The target is a sortase from Chloroflexota.

Target sequence: MEVPLELQIPVLNVKAPVLGVGLTAENVMDAPKGPIGDPIWHTAFWYRGSGIPGEPGTAVIAGHVTDLLSNPEIFANLHKLKPGDVIVVRAKNPALDIRFIVDQIKVYSIQDSSTPAVLTKIFGIGPIEGTGPQPAPDGLSHLTLITCAGSYANGQFDQRTVVFATRSQEGQSNNQP

Starting binder sequence: NKTRLERRMEFAARTREEFRRENGNDLEALKAKAAELRELAKKNPDYEAAYHMFRIALFIRQL

Predicted complex (target, then binder):
Amino acid sequence: MEVPLELQIPVLNVKAPVLGVGLTAENVMDAPKGPIGDPIWHTAFWYRGSGIPGEPGTAVIAGHVTDLLSNPEIFANLHKLKPGDVIVVRAKNPALDIRFIVDQIKVYSIQDSSTPAVLTKIFGIGPIEGTGPQPAPDGLSHLTLITCAGSYANGQFDQRTVVFATRSQEGQSNNQP
Amino acid sequence: NKTRLERRMEFAARTREEFRRENGNDLEALKAKAAELRELAKKNPDYEAAYHMFRIALFIRQL
């Protein structure tokens, strides 16, 4: 799968283009920022070191909570998601919409987000033996959305809002036997 | 009878916890450790999971 084309969160009216970030260790672009008014502030960021949306494993997509002028951005209201809400990742090759259902929303301090258990839940099992991100132990496709939260001081927010979601099977809610 | 993957993840977790005990969330220490692990992982795949875990910690820290 190539870089996802668009991220949608209908209940929040989010519809944002997706940019792949975080190449190999030598070419990492982690959370792009730009000058005031730059479209980068309205862009979702898929971390290339994470899983591919829709495939077994965990894909991670980040986005800004505010721009440089503290105007709300695409993930300003991420914390308002509830279990059962829908997230859509629109892929290009193949051309399809991949549907995820929110499982859980958590707010972590930076300290709490850095424990091995939380890091593994957020990002899954990464590249092993040079083969890329590993499938989740449950065999499912997971999506993590993450943005800044809490108080801004000393050039950074002190918390992270993290949304955990799992791919739904298409047609399952309405037409399953 | 742990798998290779399980052993590598346990090593990564121990390494991360030891680092946190010694350094907390110090950004410059985290950058230095991630760079060290990157170089080790180029030579030995047993370090890949640890490098990955520190890369993610750094990514989240810098958001």
């Amino acid at each position: 799968m190539e870089v996802p084309l668009e991220l949608q969160i209908p209940v929040l009216n989010v519809k944002a283009p997706v940019l792949g970030v975080g190449l190999t260790a030598e070419n990492v672009m982690d959370a792009p920022k730009g000058p005031i008014g730059d479209p980068i502030w309205h862009t979702a960021f898929w971390y290339r070191g994470s899983g591919i949306p829709g495939e077994p494993g965990t894909a991670v997509i980040a986005g800004h909570v505010t721009d440089l002028l503290s105007n709300p951005e695409i993930f300003a209201n991420l914390h308002k998601l509830k279990p059962g809400d829908v997230i859509v990742v629109r892929a290009k090759n193949p051309a399809l919409d991949i549907r995820f259902i929110v499982d859980q929303i958590k707010v972590y301090s930076i300290q709490d987000s850095s424990t091995p258990a939380v890091l593994t839940k957020i990002f899954g099992i990464g590249p092993i033996e040079g083969t890329g991100p590993q499938p989740a132990p449950d065999g499912l496709s997971h999506l993590t959305l993450i943005t800044c939260a809490g108080s801004y001081a000393n050039g950074q927010f002190d918390q992270r809002t993290v949304v955990f979601a799992t791919r739904s099977q298409e047609g399952q809610s309405n037409n399953q036997p | 009878n742990k798998t290779r993957l399980e052993r590598r993840m346990e090593f990564a977790a121990r390494t991360r916890e030891e680092f946190r005990r010694e350094n907390g969330n110090d950004l410059e220490a985290l950058k230095a450790k991630a760079a060290e692990l990157r170089e080790l992982a180029k030579k030995n795949p047993d370090y890949e999971a640890a490098y990955h875990m520190f890369r993610i910690a750094l990514f989240i820290r810098q958001l």

The structures and binding effects described here, however plausible, are computed predictions rather than measurements.

## Mutant 1: Asn25Leu

Asn25Leu is predicted to stabilize the complex with the target. This binder loop residue rests against the target's Gln111 both before and after, so the benefit may lie partly elsewhere. In the binder's third helix, Phe59 gains contact with the target's Val21 and Tyr47, and Arg55 forms a hydrogen bond to the backbone of its Leu23. The design improves even though binder Arg4 and Arg8 lose their salt bridges to target Glu129. It becomes the template, the best design so far and the base for further mutations.

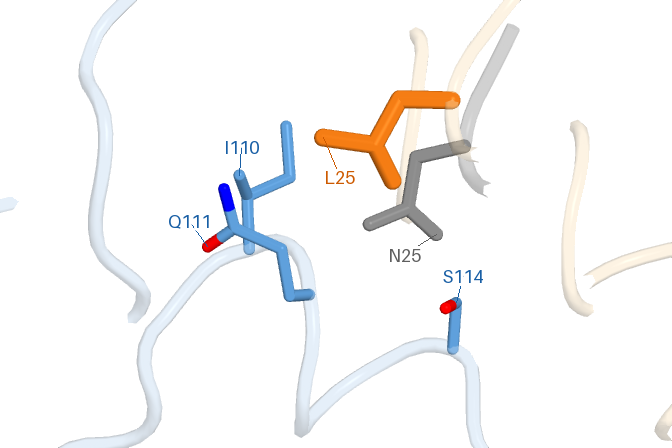
Asn25Leu beside the target's Ile110, Gln111 and Ser114, with the old side chain in gray, the new one in orange and target residues in blue. These views use one predicted model apiece and draw its polar contacts as dashes; a bond that most other predictions lack is treated as absent in the text.

## Mutant 2: Arg8Ile and Phe59Ala

Together, Arg8Ile and Phe59Ala are predicted to be highly unfavorable for binding, and the mutant has no reliable placement on the target. Arg8, in the binder's first helix, only grazes target Ile128, whereas Phe59 lies against the target's Val21, Met29, Tyr47 and Phe123. Removing a large ring from that hydrophobic patch is the likelier cause, though the pair cannot be separated. The template stays.

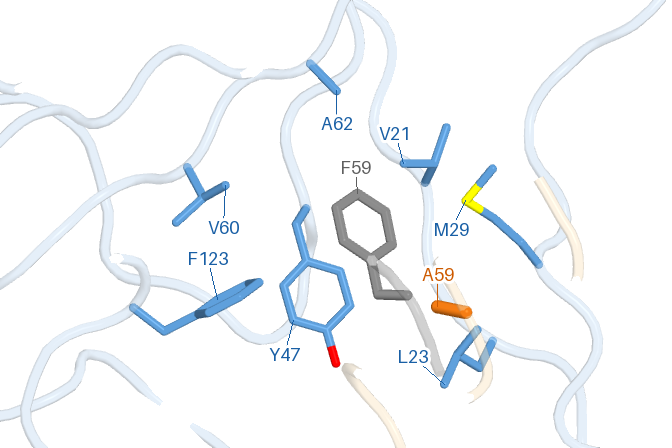
Phe59Ala overlaid on the template's pose, near the target's Val21, Met29, Tyr47 and Phe123.

## Mutant 3: Gln62Asn

Our model estimates that Gln62Asn makes little difference to binding. Near the binder's C-terminus, Gln62 hydrogen-bonds to the backbone of target Asn27 and Met29. Asparagine, one carbon shorter, loses those bonds and only brushes the target, which suggests they are dispensable here. The mutation is not kept.

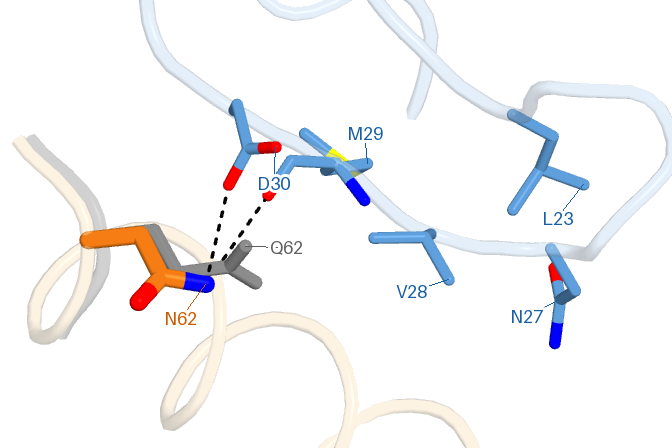
Gln62Asn beside the target's Asn27, Val28 and Met29.

## Mutant 4: Glu48Pro and Ala57Met

After Glu48Pro and Ala57Met, predicted binding is sharply reduced. Both sit in the binder's third helix. Glu48 leans on the target's Ile128 and Glu129, while proline scarcely reaches its Gly130. Met57 makes fuller contact with target Leu119 than alanine does, but the binder's first helix loses contacts with target Thr115 and Pro116. Proline may disturb the helix, or methionine may crowd the interface. Both are dropped.

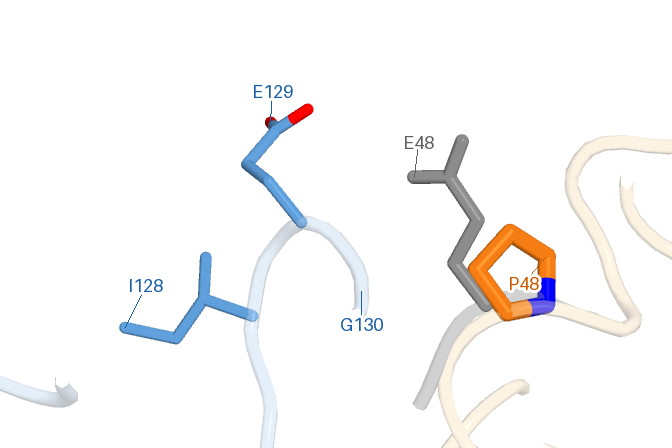
Glu48Pro near the target's Ile128, Glu129 and Gly130.

## Mutant 5: Ile60Val and Gln62Val

Ile60Val with Gln62Val is expected to destabilize the complex severely, leaving no dependable binding pose. In the template, binder Ile60 nestles against the target's Ile146 and Arg160, and Gln62 bonds to the target's backbone. Valine offers less bulk at the first position and no polar group at the second, and it is a poor helix former. Any of these could contribute, and the template is unchanged.

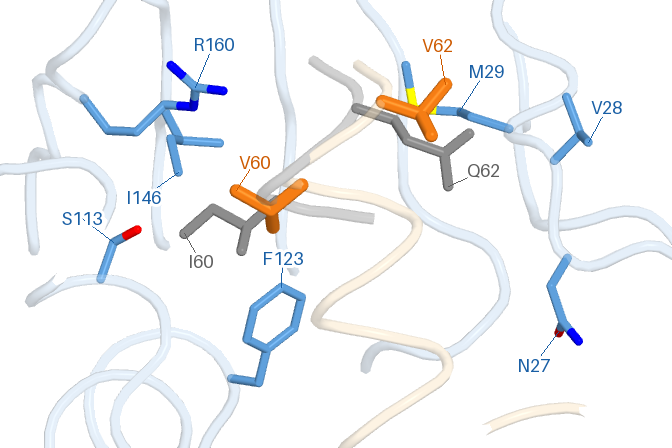
Ile60Val and Gln62Val overlaid on the template's pose, near the target's Asn27, Met29, Ile146 and Arg160.

## Mutant 6: Arg16Asn, Arg38Tyr and Arg61Met

The combination of Arg16Asn, Arg38Tyr and Arg61Met is predicted to be very unfavorable for binding, with no trustworthy pose. Each binder helix loses an arginine that hydrogen-bonds to the target: Arg16 to Ser114, Arg38 to the backbone of Ala25, and Arg61 to Gln156. The replacements cannot readily match arginine's long polar reach, but no single loss can be blamed. None is kept.

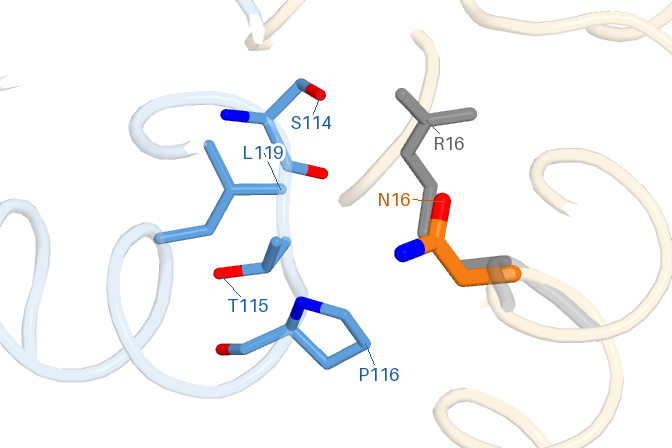
Arg16Asn overlaid on the template's pose, beside the target's Ser114, Thr115 and Pro116.

## Mutant 7: Ala49Glu and Ile56Arg

Our model estimates that Ala49Glu and Ile56Arg boost binding. Both lie in the third helix, where position 49 makes only glancing contact before and after. Ile56 sits against the target's Tyr47, Leu119 and Phe123. Arginine keeps the Phe123 contact and adds hydrogen bonds to the backbone of target Gly124 and Gly126. Its greasy stem and polar tip plausibly suit a spot where hydrophobic surface meets an open loop, although Glu49 may also contribute. Both mutations enter the template.

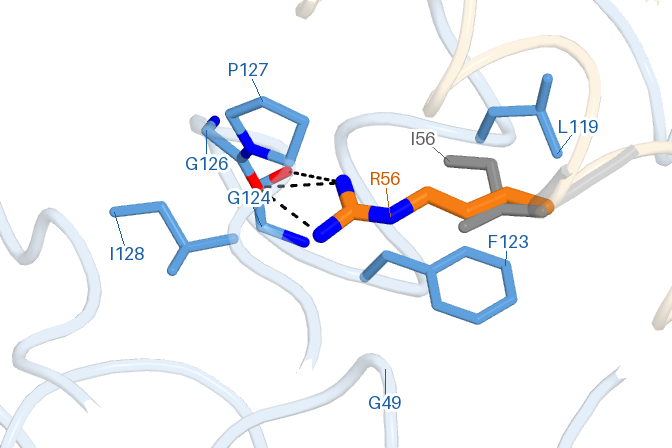
Ile56Arg among the target's Leu119, Phe123, Gly124 and Gly126.

## Mutant 8: Leu5Arg, Arg16Met and Leu25Asp

With Leu5Arg, Arg16Met and Leu25Asp, predicted binding improves. In the first helix, Leu5 has no stable contact, while arginine reaches the backbone of target Ile125. Met16 gives up arginine's hydrogen bonds to target Ser114 but still covers Pro116, a nonpolar ring well suited to methionine. In the binder's loop, Asp25 adds a hydrogen bond to target Gln111.

The third helix also gains contacts with the target's Leu23, Ala62 and Leu119. The credit cannot be divided, and all three mutations join the template.

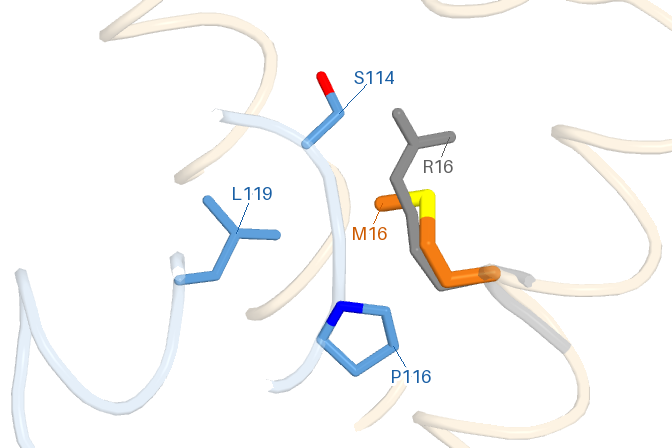
Arg16Met beside the target's Ser114, Pro116 and Leu119.

## Mutant 9: Ala35Asn

Ala35Asn leaves the predicted stability of the complex about the same. Alanine, in the binder's second helix, hardly meets target Asn27, while asparagine hydrogen-bonds to it. Binder Leu58 meanwhile loses contact with target Leu23. A bond at the rim may gain little because it replaces bonds to water. The template keeps alanine.

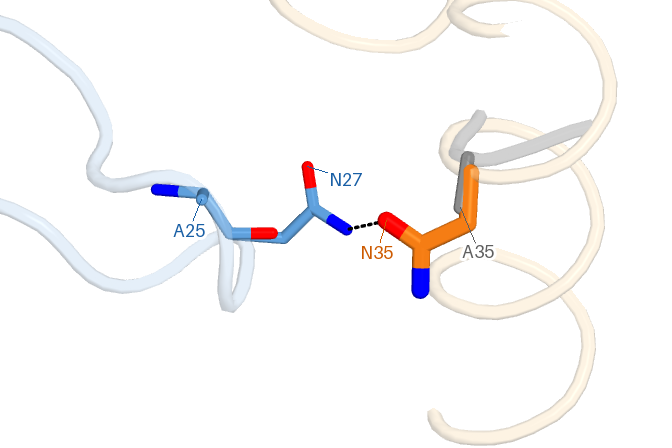
Ala35Asn near the target's Ala25 and Asn27.

## Mutant 10: Met16Gln

Met16Gln is predicted to be strongly unfavorable for binding. Glutamine retains the contact with target Pro116 and even adds a hydrogen bond to the backbone of Ser114, so the contacts alone do not explain the drop. Perhaps a polar amide is costly to bury here, whereas methionine, and the long stem of the earlier arginine, offer more nonpolar surface. Met16 stays.

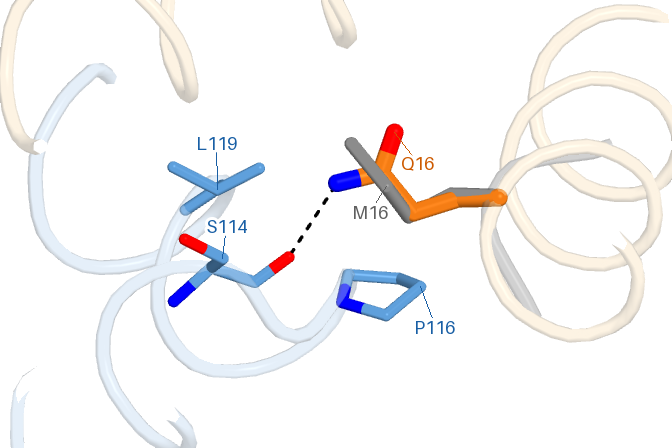
Met16Gln beside the target's Ser114, Pro116 and Leu119.

## Mutant 11: Met53Tyr

Our model estimates that Met53Tyr greatly diminishes binding. Either side chain reaches from the third helix to the target's Pro116 and Leu119. Farther away, however, binder Lys31 loses its hold on target Asn27, and binder Leu58 leaves target Leu23. The rigid ring may shift the binder where flexible methionine fits easily. The mutation is discarded.

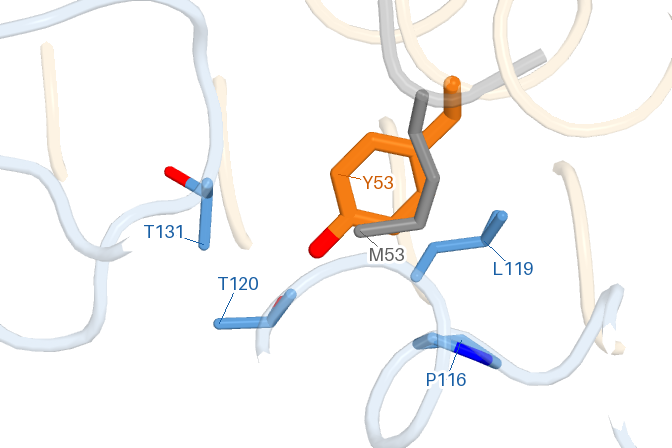
Met53Tyr beside the target's Pro116, Leu119 and Thr120.

## Mutant 12: Met53Leu and Phe59Ile

Following Met53Leu and Phe59Ile, modelled binding falls steeply. Leu53 keeps methionine's partners on the target, Pro116 and Leu119. Ile59 still meets the target's Met29, Tyr47 and Phe123 and picks up Leu23, but loses Phe45 and Ala62. Both replacements are hydrophobic, so the problem is probably shape, at one position or both. The template is retained.

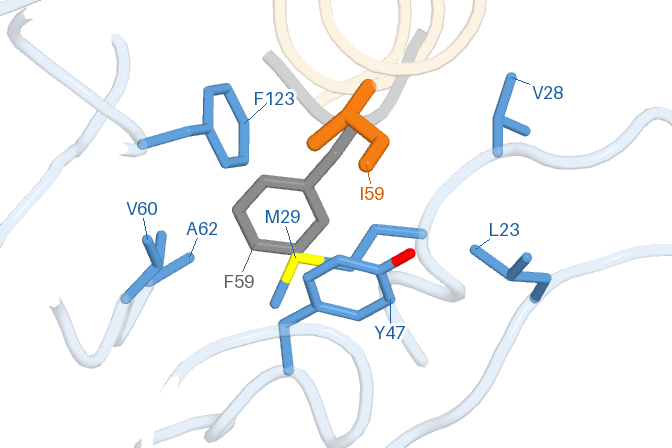
Phe59Ile among the target's Leu23, Met29, Tyr47, Ala62 and Phe123.

## Mutant 13: His52Gln

His52Gln is expected to leave the complex essentially as stable as before. In the third helix, His52 just skims target Glu129, and glutamine makes no lasting contact. There seems to be little to lose here, and histidine remains in the template.

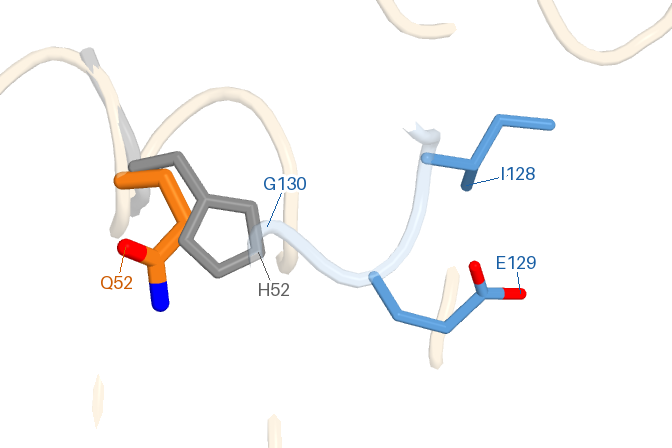
His52Gln near the target's Ile128, Glu129 and Gly130.

## Mutant 14: His52Leu and Phe59Ile

Paired, His52Leu and Phe59Ile are predicted to be unfavorable for binding. Leu52 finds a hydrophobic partner in target Ile128, but Ile59 again misses the target's Phe45 and Ala62, and binder Met53 loses target Leu119. The recurring loss suggests that isoleucine fills this pocket less well than phenylalanine, though it is not tested alone. Neither mutation is kept.

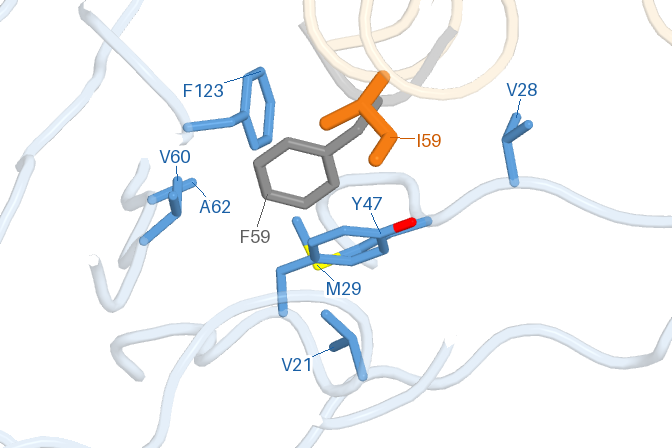
Phe59Ile with the target's Val21, Met29, Tyr47, Ala62 and Phe123.

## Mutant 15: Arg20Leu, Ala57Asn and Phe59Tyr

Our model estimates that Arg20Leu, Ala57Asn and Phe59Tyr together weaken binding. In the first helix, Leu20 cannot make arginine's hydrogen bond to the backbone of target Gln111, although Asn57 adds one to target Ser114. Tyr59 keeps an aromatic ring yet loses the target's Phe45 and Ala62, perhaps because its hydroxyl fits poorly in the hydrophobic pocket. The individual effects are unresolved, and the template stands.

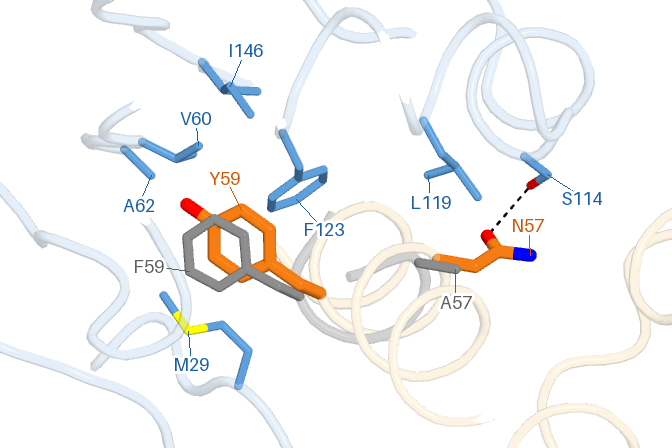
Phe59Tyr and Ala57Asn near the target's Met29, Ala62, Ser114, Leu119 and Phe123.

## Mutant 16: Arg20Tyr

After Arg20Tyr, predicted binding is roughly unchanged. Tyrosine trades arginine's hydrogen bond to the backbone of target Gln111 for bonds to Ser114. Target Leu119 gains contact with binder Met16 while losing Met53 and Ala57. These exchanges appear to balance, suggesting that either large hydrogen-bonding side chain can serve. The template keeps Arg20.

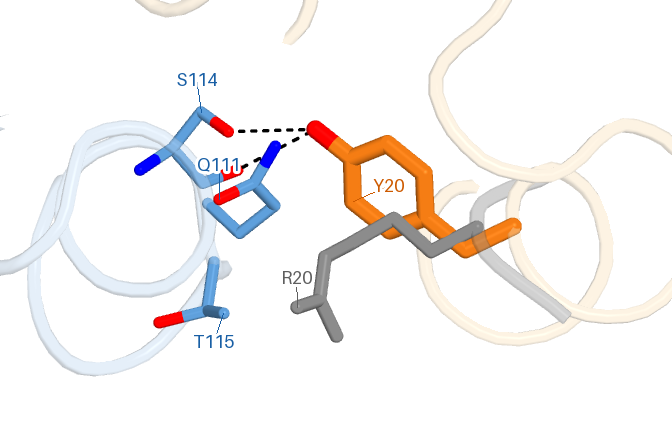
Arg20Tyr beside the target's Gln111, Ser114 and Thr115.

## Mutant 17: His52Tyr, Phe59Ala and Leu63Ile

His52Tyr, Phe59Ala and Leu63Ile are jointly predicted to destabilize the complex. Tyr52 finds no lasting partner, and Ala59 retains only target Tyr47 from phenylalanine's pocket. At the binder's tip, Ile63 keeps target Ile146 and gains Cys148, but loses Met29, Phase45's ring, Ala62 and Arg160. Thinner hydrophobic packing at positions 59 and 63 is a likely explanation. All three are set aside.

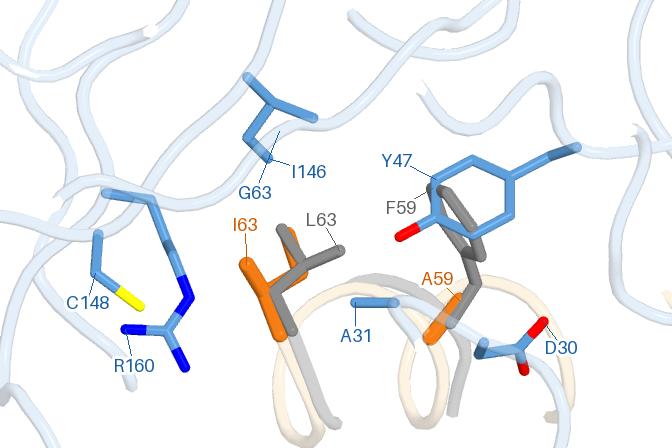
Leu63Ile and Phe59Ala near the target's Tyr47, Ile146, Cys148 and Arg160.

## Mutant 18: Leu58Phe and Arg61Phe

Leu58Phe with Arg61Phe is predicted to be highly unfavorable for binding. Leu58 fits against the target's Leu23 and Asn27, while the larger Phe58 merely grazes its Val28. Phe61 preserves the contacts with target Ile110 and Arg160 and adds Ser114 and Gln156, but binder Lys31 and Gln62 lose their hydrogen bonds to target Asn27. The bulky rings may push the third helix away from that loop. Neither is adopted.

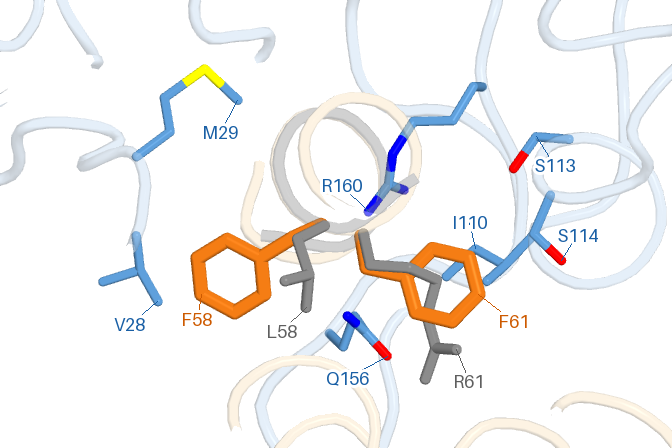
Arg61Phe and Leu58Phe near the target's Val28, Ile110, Ser114, Gln156 and Arg160.

## What this target wants

The best design is mutant 8, which carries Leu5Arg, Arg16Met, Asn25Asp, Ala49Glu and Ile56Arg. It is predicted to bind far better than the starting design, with a confidently modelled interface.

Final binder sequence: NKTRRERRMEFAARTMEEFRRENGDDLEALKAKAAELRELAKKNPDYEEAYHMFRRALFIRQL

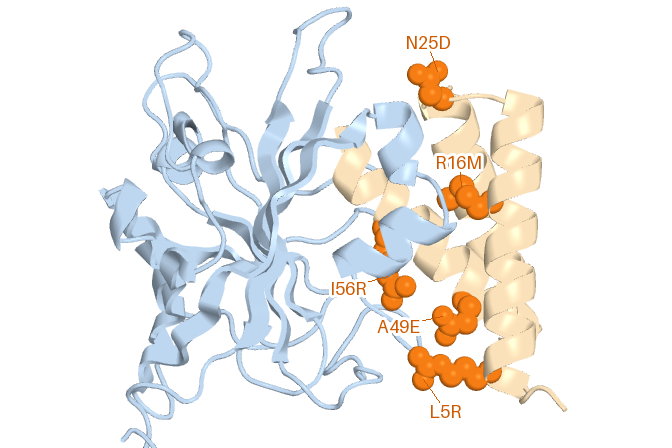
The final complex, with the target in pale blue, the binder in pale orange and side chains that differ from the start as orange spheres.

The predictions favor a binder anchored by the end of its third helix. Binder Phe59 fills the pocket formed by the target's Met29, Phe45, Tyr47, Ala62 and Phe123, while Ile60 and Leu63 cover target Ile146 and Arg160. Leu58 rests on target Leu23, and the backbone at positions 60 and 61 hydrogen-bonds to target Arg160. Every mutant that replaces Phe59 fares worse, though each also carries other mutations.

Around the target's Pro116 and Leu119, the predictions favor flexible, nonpolar methionine at binder positions 16 and 53, with a small Ala57 alongside. Toward the edges they favor side chains that can hydrogen-bond: Arg5 to the backbone of target Ile125, arginine or tyrosine at 20 near target Ser114, and Asp25 to target Gln111. Arg56 lies on target Phe123, though its bonds to the neighboring loop do not persist in the final model. Positions 35, 52 and 62 tolerate the polar swaps tried alone.

The clearest things to avoid are glutamine at 16 and tyrosine at 53, each strongly disfavored by itself. Combined mutations also argue against proline in the third helix, smaller residues at 59 and 60, and added rings at 58 and 61. An extra hydrogen bond alone does not ensure better predicted binding, and preserving the hydrophobic fit appears to matter more.